Designing a nanobody against the UBX domain of plant UBX domain-containing protein 10

Our target is the UBX domain of Arabidopsis thaliana plant UBX domain-containing protein 10: KGPDVTQVLVRFPNGERKGRMFKSETKIQTLYDYVDSLGLLDTEEYSLITNFPRTVYGRDKESMSLKDAGLHPQASLFI

Our starting binder is this 120-residue nanobody: ELQLVESGGGLVQAGGSLTVSCAASGDSFSSANVGWSRQAPGKERELVAEIGSLGGTHYADTVKGRFTISRDNAKNTLYLQMNSLKPEDTAMYYCAADEWISDDGVKTHWGQGTQVTVSG

Predicted starting complex, target first:
Amino acid sequence: KGPDVTQVLVRFPNGERKGRMFKSETKIQTLYDYVDSLGLLDTEEYSLITNFPRTVYGRDKESMSLKDAGLHPQASLFI
Amino acid sequence: ELQLVESGGGLVQAGGSLTVSCAASGDSFSSANVGWSRQAPGKERELVAEIGSLGGTHYADTVKGRFTISRDNAKNTLYLQMNSLKPEDTAMYYCAADEWISDDGVKTHWGQGTQVTVSG
Repeated sequence: KGPDVTQVLVRFPNGERKGRMFKSETKIQTLYDYVDSLGLLDTEEYSLITNFPRTVYGRDKESMSLKDAGLHPQASLFI
Repeated sequence: ELQLVESGGGLVQAGGSLTVSCAASGDSFSSANVGWSRQAPGKERELVAEIGSLGGTHYADTVKGRFTISRDNAKNTLYLQMNSLKPEDTAMYYCAADEWISDDGVKTHWGQGTQVTVSG
């Protein structure tokens, strides 16, 4: 994929995995919208988390781009 | 098509160590996120550890500090070193690979599993 594409894989508590490619300038708000659109959670009260190092990308970070958040070029997010 | 075969499971006493391996066939192993999940009888499958194509790792809280995931892309092999094993680690251990099939599509490939049984 192109140099400005970010691969995002989302892991759900039940072991389900969903993924989508985004432009690196995409905002974290778009990740939350994507996850909500999947219909796999019965709540919107959750956080997207990376591990090692562990970082919580809460709703207060929705305006950050994937690149500025350190998620580019590839991120695995947990819920 | 990516195919995954686990090996190395067995019976081990509590406090012991065991390495399980996952051999992949196909041409997409090095670009896939790969990992281990486990399922004990009567329970839902849970993620144990994952390693991305760029080497980033994630561990379930229940195994942090005891388990180490690694990959060897030249051999198309994924490893899980399990130390300080507990009876609660008893489960069928499955290898999984997440292959990108489109910009918004990931296909997850699963192995058939290898049984790990921790006694004592």

The site lies mostly on strands. The target offers hydrophobic L9, M21 and F78, positively charged R11, R17 and R20, and polar Q7, Q74 and S76, with N51, F52 and P73 in loops. Numbering is sequential along each chain, with no antibody scheme.

Every structure and outcome here is computed, and none is measured. Each round mutates the best design so far, which we call the template.

In round one, if you make E50Y/S53A/D98H, predicted binding drops sharply, and no reliable pose emerges. In the template, binder E50 in CDR2 forms a salt bridge with target R11, D98 in CDR3 pairs with target R11 and R17, and S53 in CDR2 hydrogen-bonds to target Q74. Removing acids that face arginines is a likely cost, though we cannot separate the mutations.

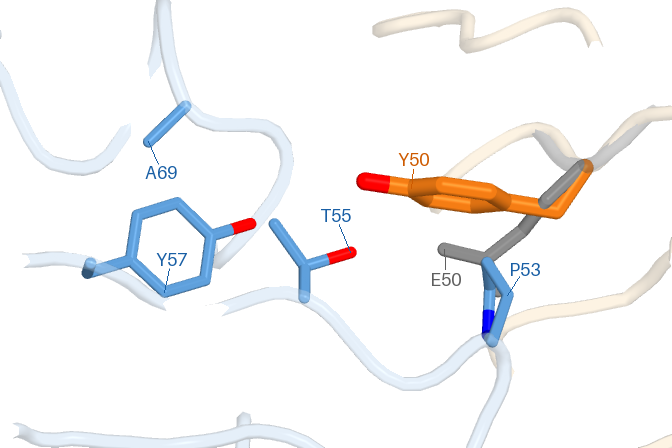
E50Y near target P53, T55, Y57 and A69, with the old binder laid onto the new pose, the old side chain gray, the new one orange and target residues blue. These views use one predicted model apiece and draw its polar contacts as dashes; a bond that most other predictions lack is treated as absent in the text.

In round two, with S53M alone in place, the binder is expected to bind worse. Methionine lacks the hydroxyl that serine offers target Q74. That may be the reason, but the modelled complex is too uncertain to tell.

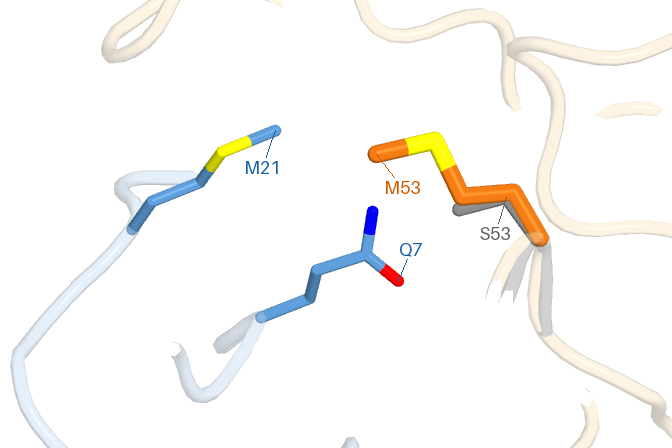
S53M with target Q7 and M21, the old binder overlaid on the new pose.

Round three changes CDR2 with E50Y/T57M/H58V. The predicted outcome is a steep decline, with no dependable pose. In the template, T57 only grazes the target, while H58 rests on target N51 and F78. The acid facing target R11 is gone again, which makes E50Y a suspect without isolating it.

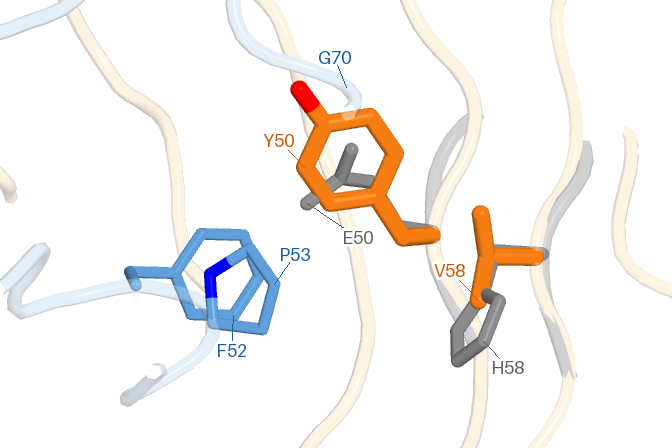
E50Y and H58V with target F52, P53 and G70, the old binder overlaid on the new pose.

Round four's D103W variant is one to drop, as its predicted binding is probably weaker. This CDR3 residue keeps its backbone hydrogen bond with target M21, but trades a salt bridge to target K1 and packing on M21 for contact with target R20. Binder N33 and D98 also slip off target L9, so the bulky ring may shift the fit.

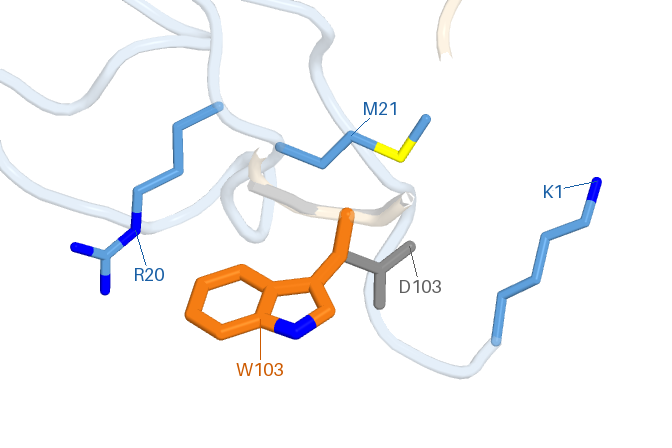
D103W with target K1, R20 and M21.

In round five, if you make N33T in CDR1, predicted binding goes up. Threonine gives up asparagine's hydrogen bond to target Q74 but stays against target L9. Meanwhile, binder W100 reaches that leucine, and binder D104 gains a salt bridge to target R20. A less polar, branched side chain may suit this spot. N33T enters the template.

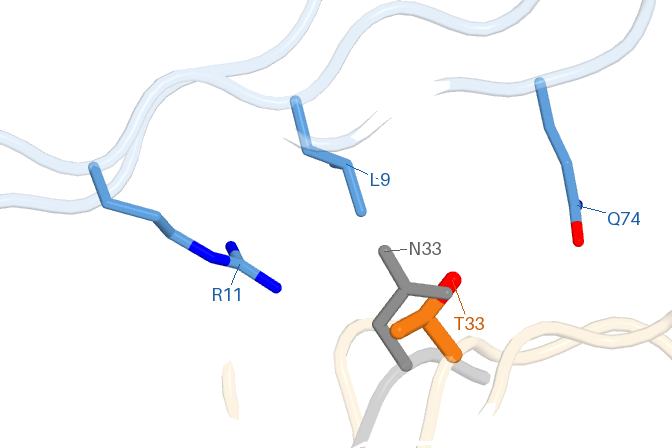
N33T with target L9, R11 and Q74.

In round six, with W100F in CDR3, the prediction is that binding probably weakens. Tryptophan spreads across target Q7, V8, L9, G19, R20 and M21. The smaller phenylalanine covers the same patch except V8. Contacts elsewhere are both gained and lost, so the cause is unclear, and the template stands.

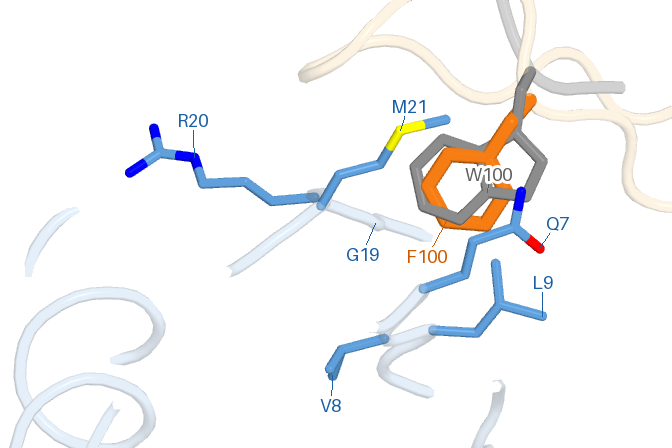
W100F with target Q7, V8, L9, G19, R20 and M21.

Round seven makes another CDR3 change, K107R. The computed outcome is probably a decline. Neither side chain touches the target steadily. Binder T33 loses target L9 and binder L47 loses target F78 as other contacts form, but nothing at the mutated position explains the result.

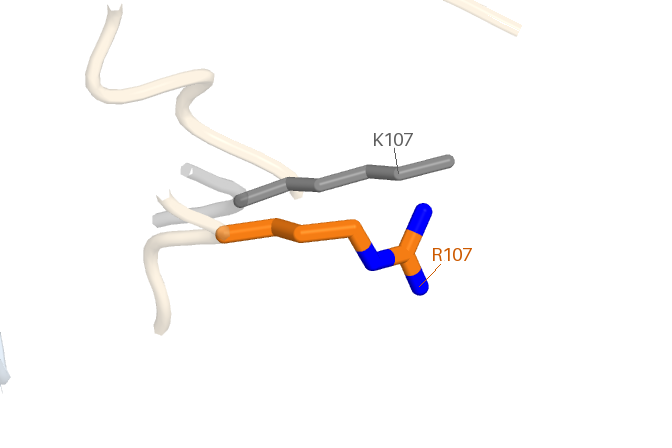
K107R, with no target residue close enough to draw.

Round eight's H58T variant is set aside, with weaker predicted binding. Histidine lies against target N51, whereas threonine meets target F52. Farther off, binder S53 and L54 lose contacts with target Q74, and binder T33 leaves target L9. Perhaps settling toward the F52 loop costs grip elsewhere.

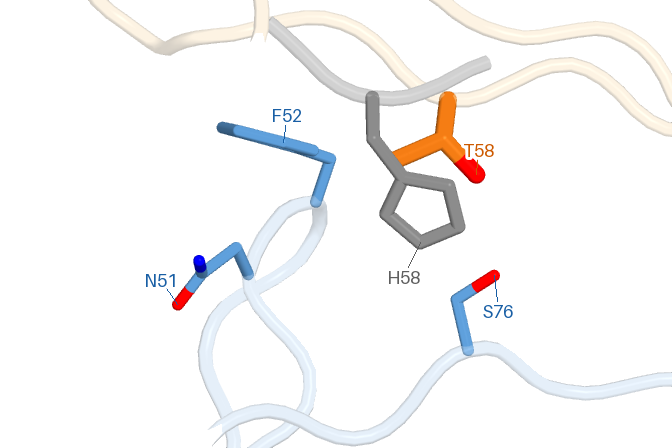
H58T with target N51, F52 and S76.

In round nine, if you make V106Y in CDR3, predicted binding falls a long way. The template's valine sits against target K18, while the mutant cannot be placed with confidence. One reading is that tyrosine is too large to lie so close to that strand.

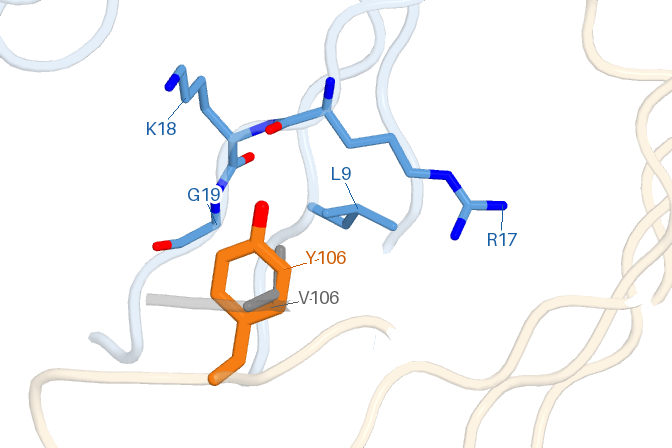
V106Y with target L9, R17, K18 and G19.

In round ten, with T33I/H58G/D103E in place, the binder is expected to bind about the same. Isoleucine keeps target L9 and adds target Q74, glycine largely lets go of target N51, and glutamate preserves the contacts with target M21. Binder D104 loses its salt bridge to target R20. Gains and losses may cancel, and none of these mutations is carried forward from this round.

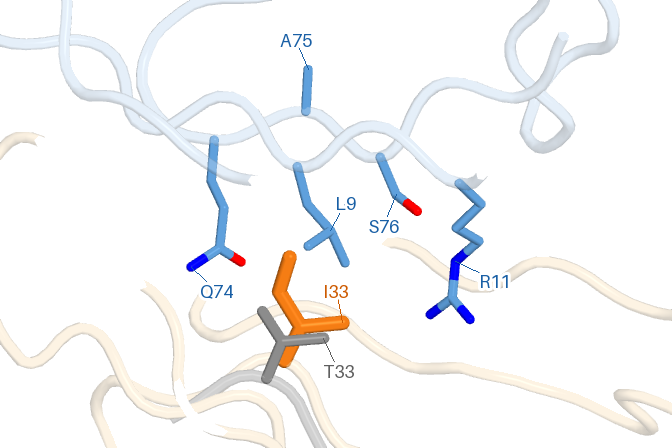
T33I with target L9, R11, Q74, A75 and S76.

Round eleven brings G52L/W100F/G105S. The predicted outcome is an improvement, and all three join the template. In CDR2, leucine packs against target Q74, which glycine hardly reached. In CDR3, F100 again gives up target V8, and S105 only brushes target G19, where glycine made a backbone hydrogen bond. Since W100F alone was probably unfavorable, the new leucine contact is an appealing explanation, but no variant tests it separately.

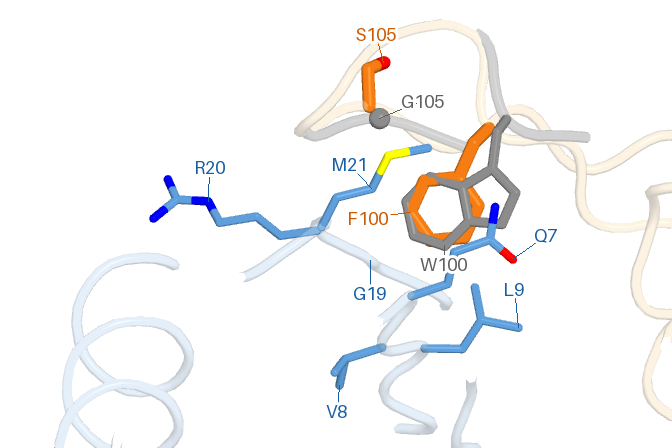
W100F and G105S with target Q7, V8, L9, G19, R20 and M21.

Round twelve's E50N/H58S/F100E variant is a discard, predicted to bind far worse and lacking a trustworthy pose. It removes the acid that engages target R11 and S76, the ring on target N51 and F78, and the aromatic group over target L9 and M21. Placing a charge on that partly hydrophobic patch may compound those losses.

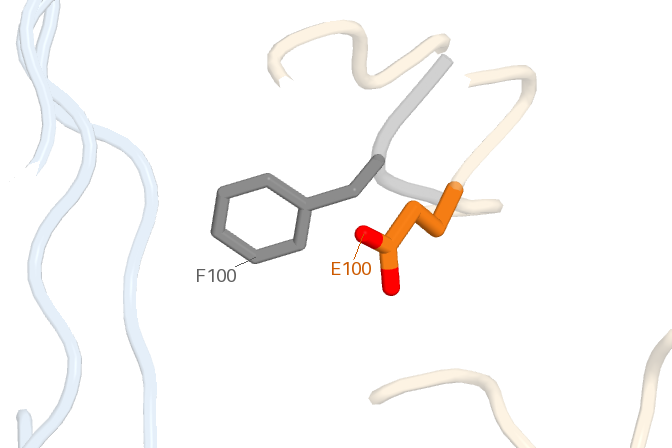
F100E, with the old binder overlaid on the new pose and no target residue close enough to draw.

In round thirteen, if you make S53L/H58S/F100A, predicted binding goes down steeply. Binder L53 touches target Q7 and Q74 and keeps its backbone hydrogen bond to Q74, but serine's side-chain bond is lost. Binder S58 scarcely reaches the target, and A100 retains only target M21 from the ring's broad footprint. Binder D98 also loses its salt bridge to target R11. Uncovering the strands plausibly contributes, though any of these mutations could share the blame.

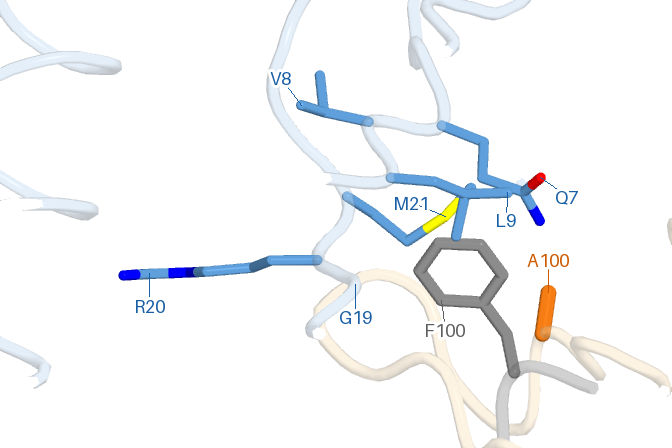
F100A with target Q7, V8, L9, G19, R20 and M21.

In round fourteen, with H58G/F100W/D103P in place, modelled binding is about the same, so the template stays. Glycine gives up target N51 and F78, while tryptophan gains target V8 and loses L9. Proline keeps the backbone hydrogen bond with target M21. Because proline has no amide hydrogen, the binder presumably supplies the carbonyl, which would explain why such different side chains preserve this bond.

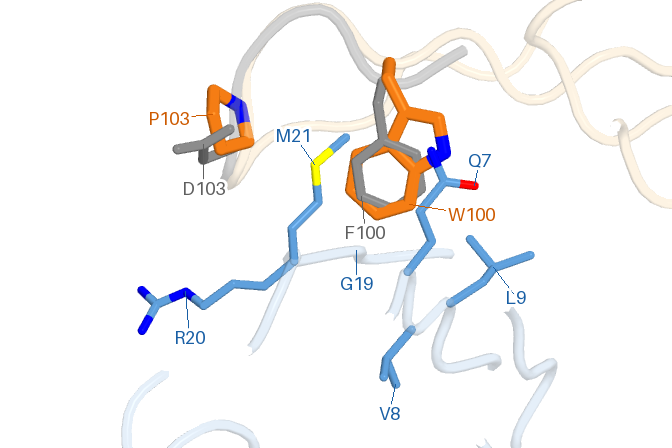
F100W and D103P with target Q7, V8, L9, G19, R20 and M21.

Round fifteen introduces L54W/F100L/T108Q. The computed outcome is a large decline, and the pose is unresolved. In the template, L54 in CDR2 lies against target P73 and Q74, and T108 in CDR3 against target R17. Extra bulk at binder position 54 or loss of the flat ring at 100 could spoil the fit, and we cannot exclude an effect of the glutamine.

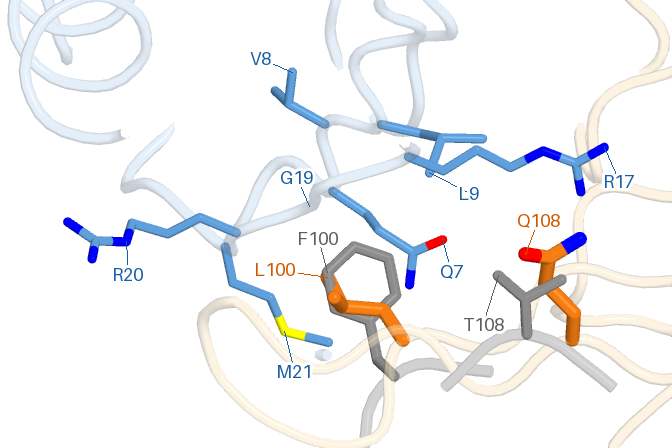
F100L and T108Q with target Q7, V8, L9, R17, G19, R20 and M21.

Round sixteen's T33N/H58F/S105G variant is dropped, since it is predicted to bind worse. Asparagine exchanges packing on target L9 for hydrogen bonds to target Q7 and Q74. Binder residue 58 moves from target N51 and F78 to F52, and residue 105 remains marginal. This echoes round eight, where leaving L9 and leaning toward F52 also accompanied a predicted decline, though here the mutations are entangled.

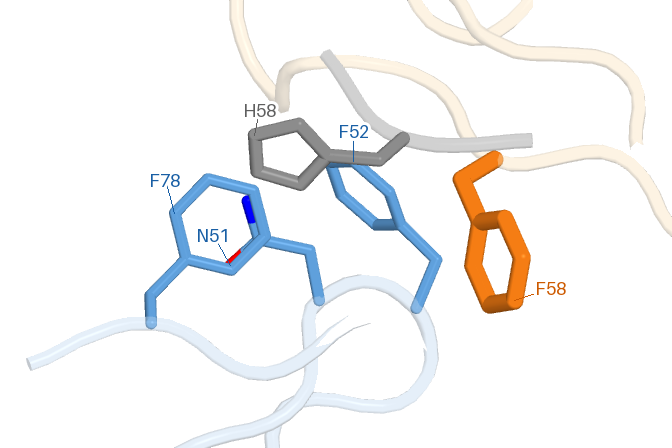
H58F with target N51, F52 and F78.

In round seventeen, if you make T33I/H58G/D103E on the current template, predicted binding rises, and we keep all three. Isoleucine spans target L9 and Q74, glycine releases target F78, and glutamate holds the backbone bond to target M21. Binder E50 now covers target F78, binder L47 meets target R11, and the backbone of binder S31 bonds to target Q74. These same mutations were neutral in round ten, so their predicted value appears to depend on the G52L/W100F/G105S background.

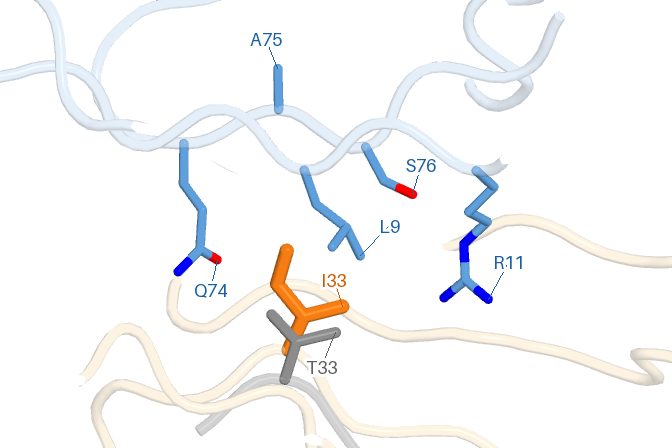
T33I with target L9, R11, Q74, A75 and S76.

That gives us the best design overall, carrying N33I/G52L/H58G/W100F/D103E/G105S relative to the start. It is predicted to bind far better than the starting nanobody, with moderate confidence in the modelled interface.

Here is its sequence: ELQLVESGGGLVQAGGSLTVSCAASGDSFSSAIVGWSRQAPGKERELVAEILSLGGTGYADTVKGRFTISRDNAKNTLYLQMNSLKPEDTAMYYCAADEFISEDSVKTHWGQGTQVTVSG

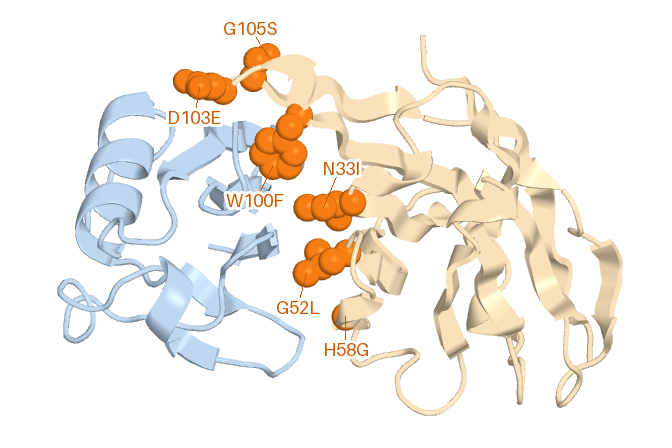
The whole final complex, with the target pale blue, the binder pale orange and side chains that differ from the start as orange spheres.

So what does this target want? The predictions favor acids at binder positions 50 and 98, facing target R11 and R17, and an aromatic ring at binder position 100, lying across the strands that carry target L9 and M21. Tryptophan or phenylalanine can serve, depending on the background. They favor a branched threonine or isoleucine at binder position 33 against target L9. Around target Q74, the favored binder offers a leucine at 52 and a hydrogen-bonding serine at 53.

Binder position 103 holds target M21 through its backbone and accepts aspartate, glutamate or proline in the combinations tried, though probably not tryptophan. At binder position 58, designs with histidine or glycine fare best.

The predictions argue against methionine at binder position 53, threonine at 58 and tyrosine in place of the compact valine at 106. They also disfavor removing the acids at 50 and 98 or the ring at 100, although that evidence comes entirely from combined mutations.